# Editing a minibinder against 3-methyl-2-oxobutanoate hydroxymethyltransferase

A loop phenylalanine, followed closely by a glutamate and an aspartate, marks this site on 3-methyl-2-oxobutanoate hydroxymethyltransferase from Pseudomonadota. It presents a 93-residue minibinder with an aromatic surface right beside negative charge.

Target sequence: MKNIYTYGGQPARRNLTIDCLRRNKVAGVKMTQVSAINGDEARACEEMGIDMITISDLDYDAVRAGAPHTFITSSQTMCQYFEPQECLTAAMKAAEKGADAIFTPRGMGIVELIANEGLAVQGHVGLVPRKSTLTGGLKTFGKTAEEAMKLLDWMRRYEDAGAAAVEVECVAVEALQAINHKTSLLTHSIGAGSGGDIIFSFMEDICGDVENPPRHAKAWGDVRSIRKQLTAERDKSLTGFRTDVQSGAFPDAEHTVGMLPGEQEKLHEALAKWQPLHQ

Starting binder: GEPLSDEERHALYFQARYLAAWLFAGQDVSLHREFIDALAEVGVGDDDKAIEILEAVRRRAPLSEKRKREFLRAIGRVRSSPRARAVLRVMLR

Structure prediction before any mutation:
């Protein structure tokens, strides 16, 4: 546990800092990163010793409540922020709330703008879906030596812009293994093999909570089946309740409280005499 | 229709997760997961099942027209597949 001051000036405790991540990279210690969308998932990450959580910036308050001490990378969604000042404002707000790093899918100008405020910034290389027109379509990158050298050149550009990290997506495993020690950037591997510093997977992939995941995803559980069972059991319970109310089977004597002896007769007599005020 | 390649599926799922976080922020996690499942069906080429799931999601969590249009616009810019875009337009209509 490390004592820090958040960008918003609040004392906090963290399991890891950027400095810790860099020391782990040098030492060859692999780290884990998992997505979370709410406090329950975040709590599970922290309790199970996941090193880092990645989130949409819309989910920060819920996730931090569930994981008070875990390093959080806050992602800027591509549907929310367009102009440079919007990207900067969103990054500053996320950092003020206590996010430990900012992920942006934007170009080097945006990375530099955010990094110049002293924030840890994560860029994105490899198969980047929004850049697929520029890279010749949606395919694994870094399959040739030339492509691997282009990746390293892009990582250099991120370093020059002041980034602390890059997400490396769908890159040939040997390419990342070879180039990772040539950059000071922290590398978050998803679909790029074990050559990165941090292995990233989505919560729903890890837990088996979606159908037909990508080839690079692995499930260690079957949460999807359990979720379906929960839905079916709730449906069954509600149907039974509704049916029994409609038939008069519920509430029965076991699920009611009766009047004291003699009081029903007294009530009947009182009701027979009762008239509303102002009669 | 025709299944997407592994890389195409990865890109679609990545994009879908980012958009689901915005579309269903603060809503039940099941909506988030079912939306991703619908796009998985697009990925294996089962457009009819994808449409069925998306209609069920739309009925349970109606999105603003702005969010529906931004979703379609973002997917269209990332994916060139007419099939994936046609299925996702069901969210607008």
């Amino acid at each position: 546990m490390k004592n820090i001051y958040t960008y918003g000036g609040q004392p906090a405790r963290r399991n890891l800092t950027i400095d810790c991540l860099r020391r782990n990279k040098v030492a060859g210690v692999k780290m884990t990163q998992v997505s979370a969308i709410n406090g329950d998932e975040a709590r599970a990450c922290e309790e199970m010793g996941i090193d880092m959580i990645t989130i949409s910036d819309l989910d920060y308050d819920a996730v931090r409540a569930g994981a008070p001490h875990t390093f959080i990378t806050s992602s800027q969604t591509m549907c929310q922020y367009f102009e440079p000042q919007e990207c900067l404002t969103a990054a500053m707000k996320a950092a003020e709330k206590g996010a430990d790093a900012i992920f942006t899918p934007r170009g080097m100008g945006i990375v530099e703008l955010i990094a110049n405020e002293g924030l840890a910034v994560q860029g994105h290389v490899g198969l980047v879906p929004r850049k697929s027109t520029l890279t010749g379509g949606l395919k694994t990158f870094g399959k040739t030596a030339e492509e691997a050298m282009k990746l390293l050149d892009w990582m250099r550009r991120y370093e020059d812009a002041g980034a602390a990290a890059v997400e490396v997506e769908c890159v040939a495993v040997e390419a990342l293994q070879a180039i990772n020690h040539k950059t000071s950037l922290l590398t978050h591997s998803i679909g790029a093999g074990s050559g990165g510093d941090i292995i990233f997977s989505f919560m729903e992939d890890i837990c088996g909570d979606v159908e037909n995941p990508p080839r690079h995803a692995k499930a260690w559980g079957d949460v999807r089946s359990i979720r379906k069972q929960l839905t079916a059991e709730r449906d069954k319970s509600l149907t039974g309740f509704r049916t029994d109310v409609q038939s008069g089977a519920f509430p029965d004597a076991e699920h009611t409280v009766g009047m004291l002896p003699g009081e029903q007769e007294k009530l009947h007599e009182a009701l027979a005499k009762w008239q509303p005020l102002h009669q | 229709g025709e299944p997407l390649s592994d890389e195409e599926r990865h890109a679609l799922y990545f994009q879908a997760r980012y958009l689901a976080a915005w579309l269903f922020a603060g809503q039940d996690v099941s909506l988030h997961r079912e939306f991703i499942d619908a796009l998985a069906e697009v990925g294996v080429g089962d457009d009819d099942k994808a449409i069925e799931i998306l209609e069920a999601v739309r009925r349970r969590a109606p999105l603003s027209e702005k969010r529906k249009r931004e979703f379609l616009r973002a997917i269209g810019r990332v994916r060139s597949s007419p099939r994936a875009r046609a299925v996702l337009r069901v969210m607008l209509r």

All structures and outcomes here are computed rather than measured, so read every binding effect as a prediction. Each mutant is made from, and compared with, the template, meaning the best design so far. Residues belong to the binder unless labelled as the target's.

## W to A at position 22

W22, in helix 1, rests against target L58, C79 and Q80. Swap in alanine and the binder is predicted to be weaker, so the template stays. No reliable pose emerges, but a methyl group probably cannot cover the surface that the indole does.

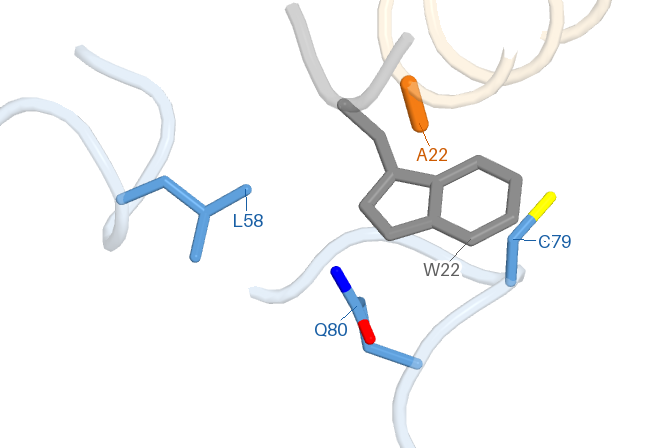
W to A at position 22, laid onto the template's pose, with the old side chain gray, the new one orange and target L58, C79 and Q80 blue. Only one of the repeated predictions is pictured each time, with dashes for its possible hydrogen bonds; the discussion ignores those that don't recur across predictions.

## R to H at position 9, R to V at position 17

In helix 1, R9 hydrogen-bonds to the backbone of target P213, while R17 lies against target F202 and forms salt bridges with target E204 and D205. The predicted verdict is a severely impaired binder, which is set aside. Its placement is uncertain. Losing two long, positive side chains may be costly, but their effects cannot be separated.

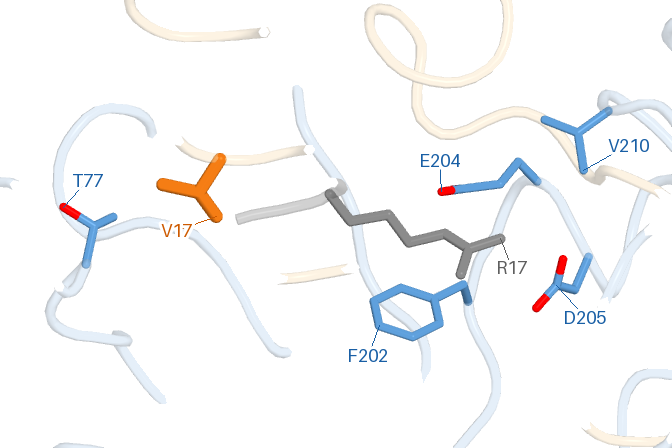
R to V at position 17, laid onto the template's pose, with target F202, E204 and D205.

## R to H at position 9, V to F at position 29

R9 bonds to the target's backbone at P213, and V29, in helix 2, touches target I37. In the modelled complex, this pair sharply reduces affinity and is dropped. Without a dependable pose, a lost hydrogen bond and crowding by the phenyl ring are only possibilities.

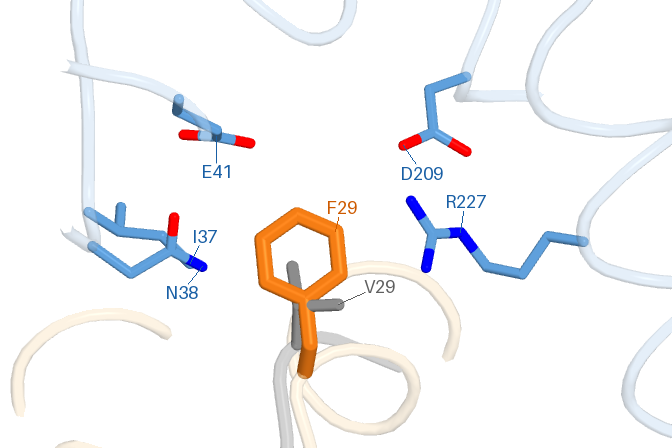
V to F at position 29, with target I37, N38 and E41.

## E to W at position 7, R to N at position 17

E7, in helix 1, nestles among target L127, L138 and K139 and hydrogen-bonds to target T140. R17 pairs with target E204 and D205. The computed interface is likely far worse than the template's, and neither edit stays. The new contacts are uncertain, though both edits remove charged groups that seem suited to their polar partners.

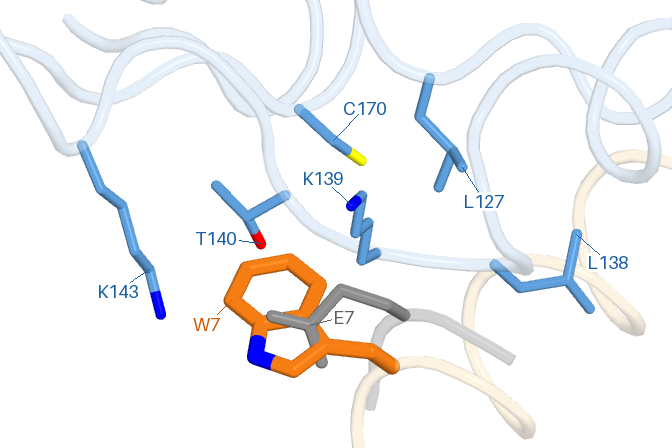
E to W at position 7, with target L127, L138, K139 and T140.

## E to D at position 34

E34, in helix 2, has no consistent contact with the target. Here shortening it greatly raises predicted binding, and the mutant becomes the template.

D34 has no consistent contact either. Elsewhere, R77 meets target F82 and F14 leaves target P129. The gain belongs to this one edit, but the contacts do not explain its size.

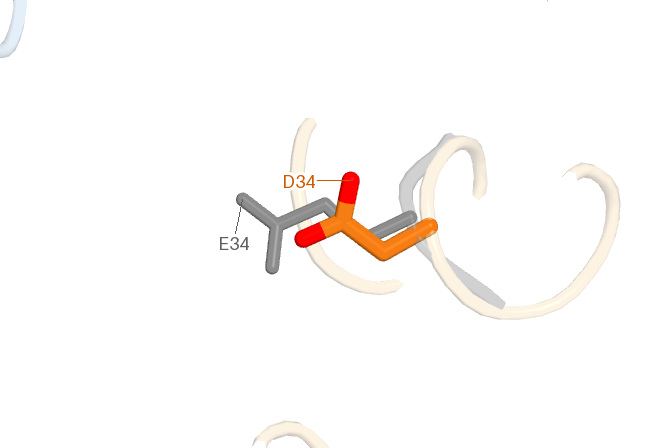
E to D at position 34, with no target residue near enough to draw.

## R to L at position 17, D to P at position 37

R17 sits by target F202 and its acidic neighbours. D37, in helix 2, bonds to the backbone of target E211 and pairs with target R224. With both swapped, the binder ends up much weaker in prediction, and the template stands. No trustworthy pose results. Leucine cannot form salt bridges, and proline may distort the helix.

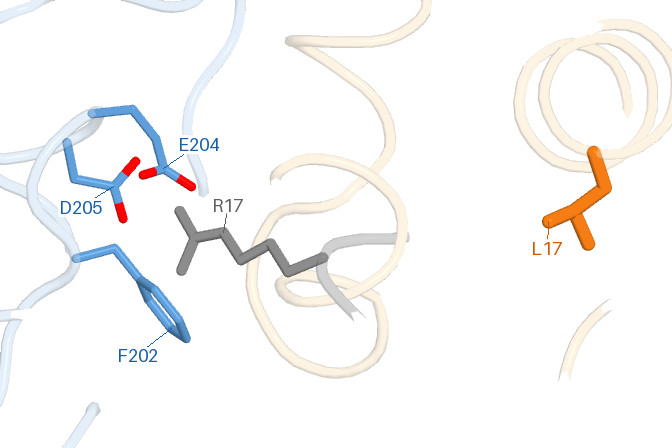
R to L at position 17, laid onto the template's pose, with target F202, E204 and D205.

## Y to E at position 18, A to M at position 40

Y18, in helix 1, leans on target T77, M78 and F103, while A40, in helix 2, only grazes target E211 and N212. The computed verdict is an improved binder, and both edits carry forward.

E18 stays against target T77 and M78 and adds a hydrogen bond to the latter's backbone. M40 reaches target N212. Y13 and F14 gain contact with target F202, although R17 loses its bridge to target D205. Either the new bond or the fuller packing could be responsible.

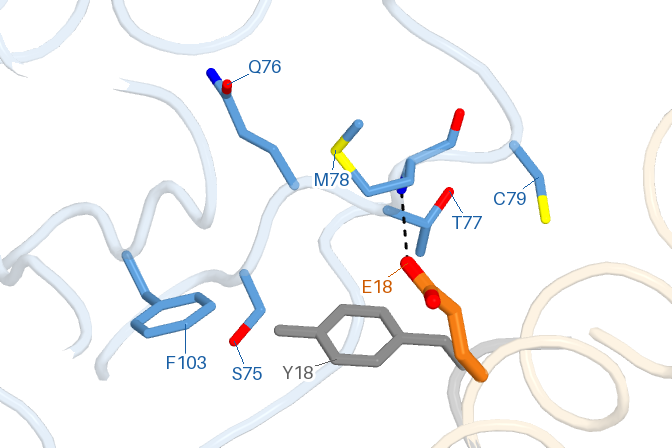
Y to E at position 18, with target T77, M78 and F103.

## A to E at position 11, V to A at position 29, E to Q at position 41

A11, in helix 1, fits against target P129 and L138. In helix 2, V29 touches target I37, and E41 bonds to target N212 near the like charge of target E211. Together the edits reduce modelled affinity and are dropped.

Q41 hydrogen-bonds to target E211, but E11 loses target L138 and A29 scarcely reaches target I37. Poorer nonpolar packing plausibly outweighs the relief of charge repulsion.

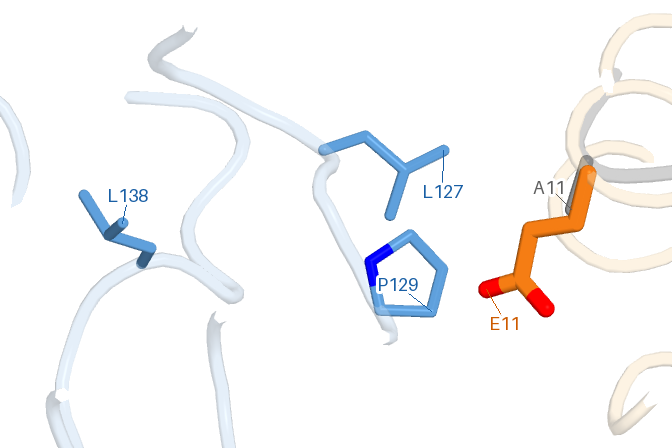
A to E at position 11, with target L127, P129 and L138.

## H to L at position 10, E to A at position 41

H10, in helix 1, hydrogen-bonds to target E169 and H216 and touches target L127 and C170. E41 bonds to target N212. The predicted interface is likely on a par with that of the template, which is retained.

L10 lies against target L127, C170 and P214, while A41 makes no lasting contact. Nonpolar packing and reduced repulsion may offset the lost hydrogen bonds.

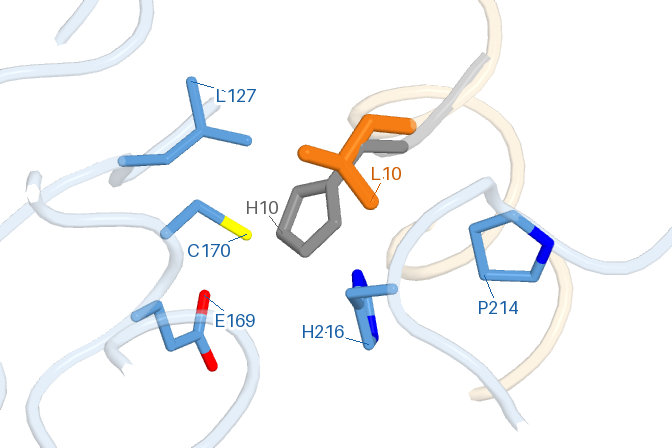
H to L at position 10, with target L127, E169, C170, P214 and H216.

## R to E at position 77, R to D at position 79

R77, in helix 4, bonds to the backbone of target M78 and rests on target F82. R79, in a loop, brushes target L138. Here two charge reversals keep predicted binding about steady, and the template is unchanged.

E77 hardly reaches the target, but D79 hydrogen-bonds to target S132 and E18 gains a salt bridge with target R130. Gains and losses may cancel.

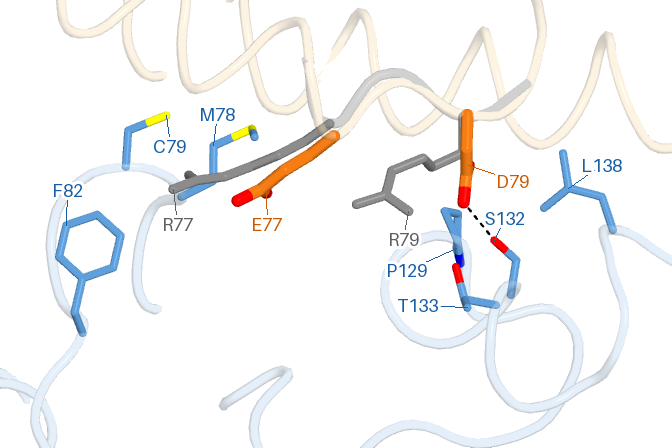
R to E at position 77 and R to D at position 79, with target M78, F82, S132 and L138.

## Y to R at position 13, M to A at position 40

Y13, in helix 1, sits among target F202, V210 and P214 and hydrogen-bonds to target D205. M40 touches target N212. Make these swaps and the binder is expected to be far weaker, so neither is kept.

R13 pairs with target D205 and bonds to the target's backbone but loses target F202 and P214, while A40 only skims the surface. New polar contacts apparently cannot replace the packing lost across the two positions.

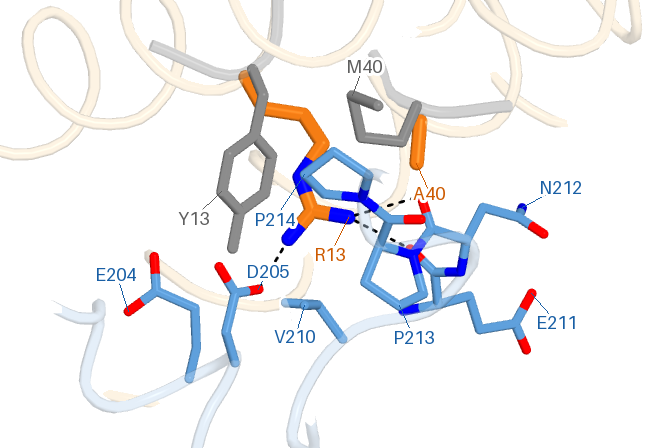
Y to R at position 13 and M to A at position 40, with target D205, V210, N212 and P214.

## E to D at position 18, E to A at position 41, R to V at position 79

E18 contacts target T77 and M78, E41 bonds to target N212 beside target E211, and R79 grazes target L138. The prediction is an improved binder, and all three edits enter the template.

D18 keeps the backbone bond to target M78 and adds a hydrogen bond to target T77. A41 removes an acid from beside target E211, and V79 has no stable partner. Nearby, L19 and V78 gain contact with target C79 and M78, respectively. The shorter acid may fit this loop better, but no edit is tested alone.

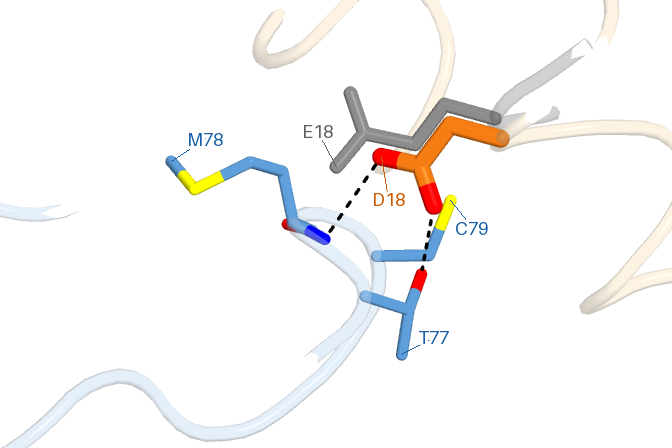
E to D at position 18, with target T77, M78 and C79.

## R to Y at position 17, H to I at position 32, R to I at position 77

R17 now bonds to target S35 as well as contacting target F202 and E204. H32, in helix 2, touches target I37, and R77 engages target M78 and F82. This combination is affinity-reducing in the model and is not kept.

Y17 and I77 preserve packing but lose the arginines' hydrogen bonds and the salt bridge to target E204. I32 only brushes target I37. Any of these losses could contribute.

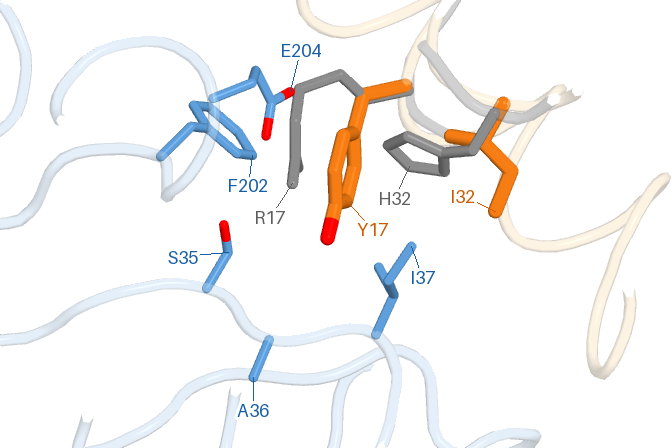
R to Y at position 17 and H to I at position 32, with target S35, I37, F202 and E204.

## Y to W at position 13, D to F at position 37, V to Y at position 78

Y13 contacts target F202, D205 and P214, D37 engages target E211 and R224, and V78, in helix 4, touches target M78. The modelled interface is likely worse, so the template holds.

W13 adds contact with target I190 and H216, and Y78 stays on target M78. F37 keeps its neighbours but forfeits a salt bridge and a hydrogen bond, while D18 loses target T77. Extra bulk seems not to repay these polar losses.

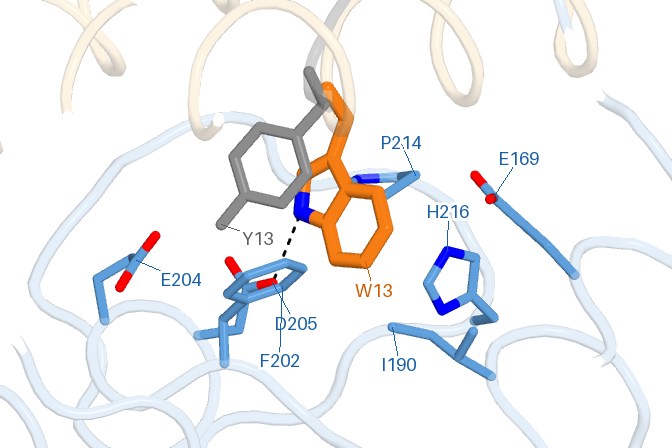
Y to W at position 13, with target I190, F202, D205, P214 and H216.

## E to G at position 7, L to K at position 19, A to G at position 41

E7 bonds to target T140 amid target L127, L138 and K139. L19, in helix 1, touches target C79, and A41 skims target N212. Here the edits lower predicted binding steeply and are discarded.

G7 loses the hydrogen bonds and most packing, K19 still meets target C79, and G41 has no lasting contact. The vacated site at position 7 may matter, and two glycines may also loosen the helices.

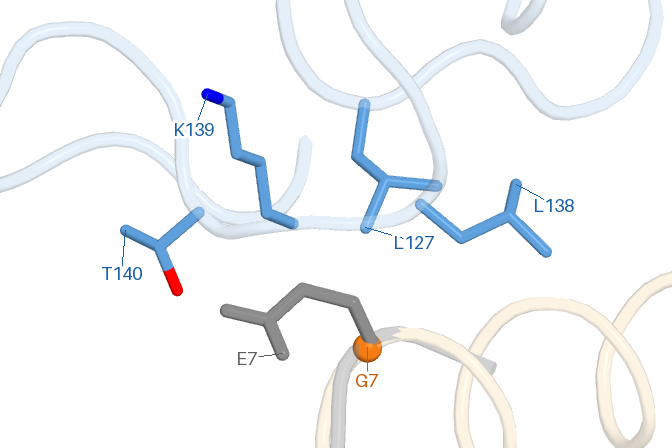
E to G at position 7, with target L127, L138, K139 and T140.

## R to K at position 17, I to S at position 36, D to L at position 37

R17 engages target S35, F202 and E204. In helix 2, I36 rests on target V210 and D37 pairs with target R224. Swap in all three and the predicted binder is weaker, leaving the template in place.

K17 keeps the bridge to target E204 but not the bond to target S35. S36 loses contact, and L37 trades polar bonds for packing against target V210 and E211. The cost may be spread across all three.

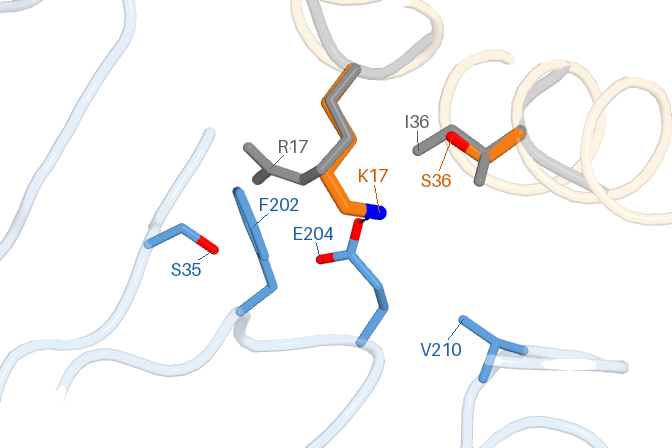
R to K at position 17 and I to S at position 36, with target S35, F202, E204 and V210.

## F to Y at position 14

F14, in helix 1, lies against target E169, I190 and F202. The computed verdict is a roughly equivalent binder, and the template keeps phenylalanine. Y14 meets target H124 instead, suggesting that this pocket accepts a ring in more than one arrangement.

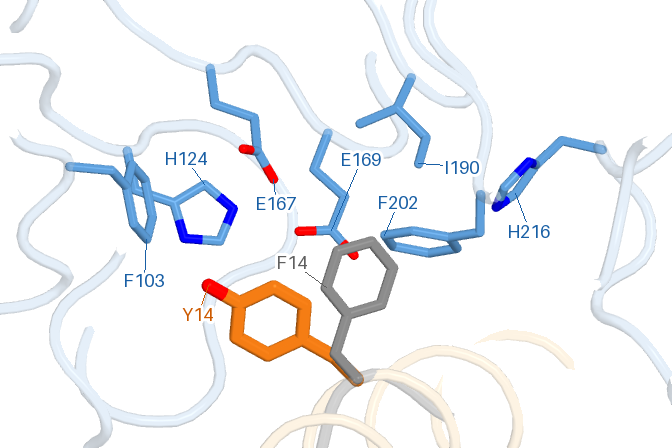
F to Y at position 14, with target H124, E169, I190 and F202.

## The best design and what the target wants

Best design: GEPLSDEERHALYFQARDLAAWLFAGQDVSLHRDFIDALMAVGVGDDDKAIEILEAVRRRAPLSEKRKREFLRAIGRVVSSPRARAVLRVMLR

This design carries Y to D at position 18, E to D at position 34, A to M at position 40, E to A at position 41 and R to V at position 79. It is predicted to bind far better than the start, with a confidently modelled interface.

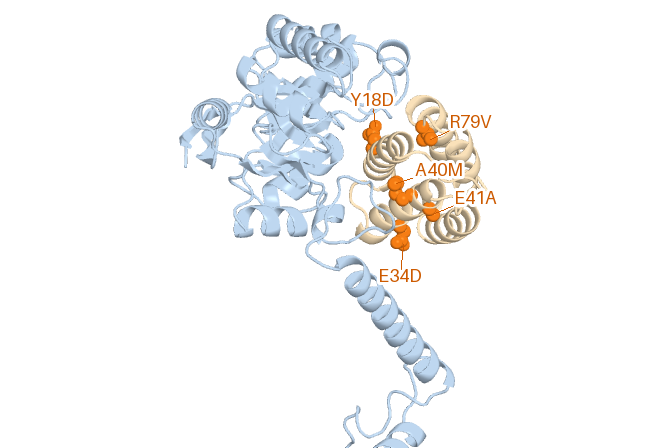
The whole final complex, with the target pale blue, the binder pale orange and side chains that differ from the start as orange spheres.

The predictions favor an interface carried by helices 1 and 2. On helix 1, they favor tryptophan at 22 against target C79 and Q80, aromatic rings at 13 and 14 around target F202, and arginine at 17 reaching target S35 and E204. Glutamate at 7 and aspartate at 18 supply hydrogen bonds to the target's loops.

On helix 2, they favor aspartate at 34, the only gain traced to a single edit. It pairs with target R227 and K228 in the final model, although those bridges are absent when it first appears. They also favor aspartate at 37 facing target R224, nonpolar side chains at 29, 36 and 40, and alanine at 41. R33 bridges target E41, E204 and D209 but is never varied.

Positions 10, 77 and 79 appear more tolerant. The predictions disfavor alanine at 22, replacing R17 or D37, and placing glycine or proline in these helices. Apart from the results at 14, 22 and 34, these preferences rest on combined edits and are less certain for any one position.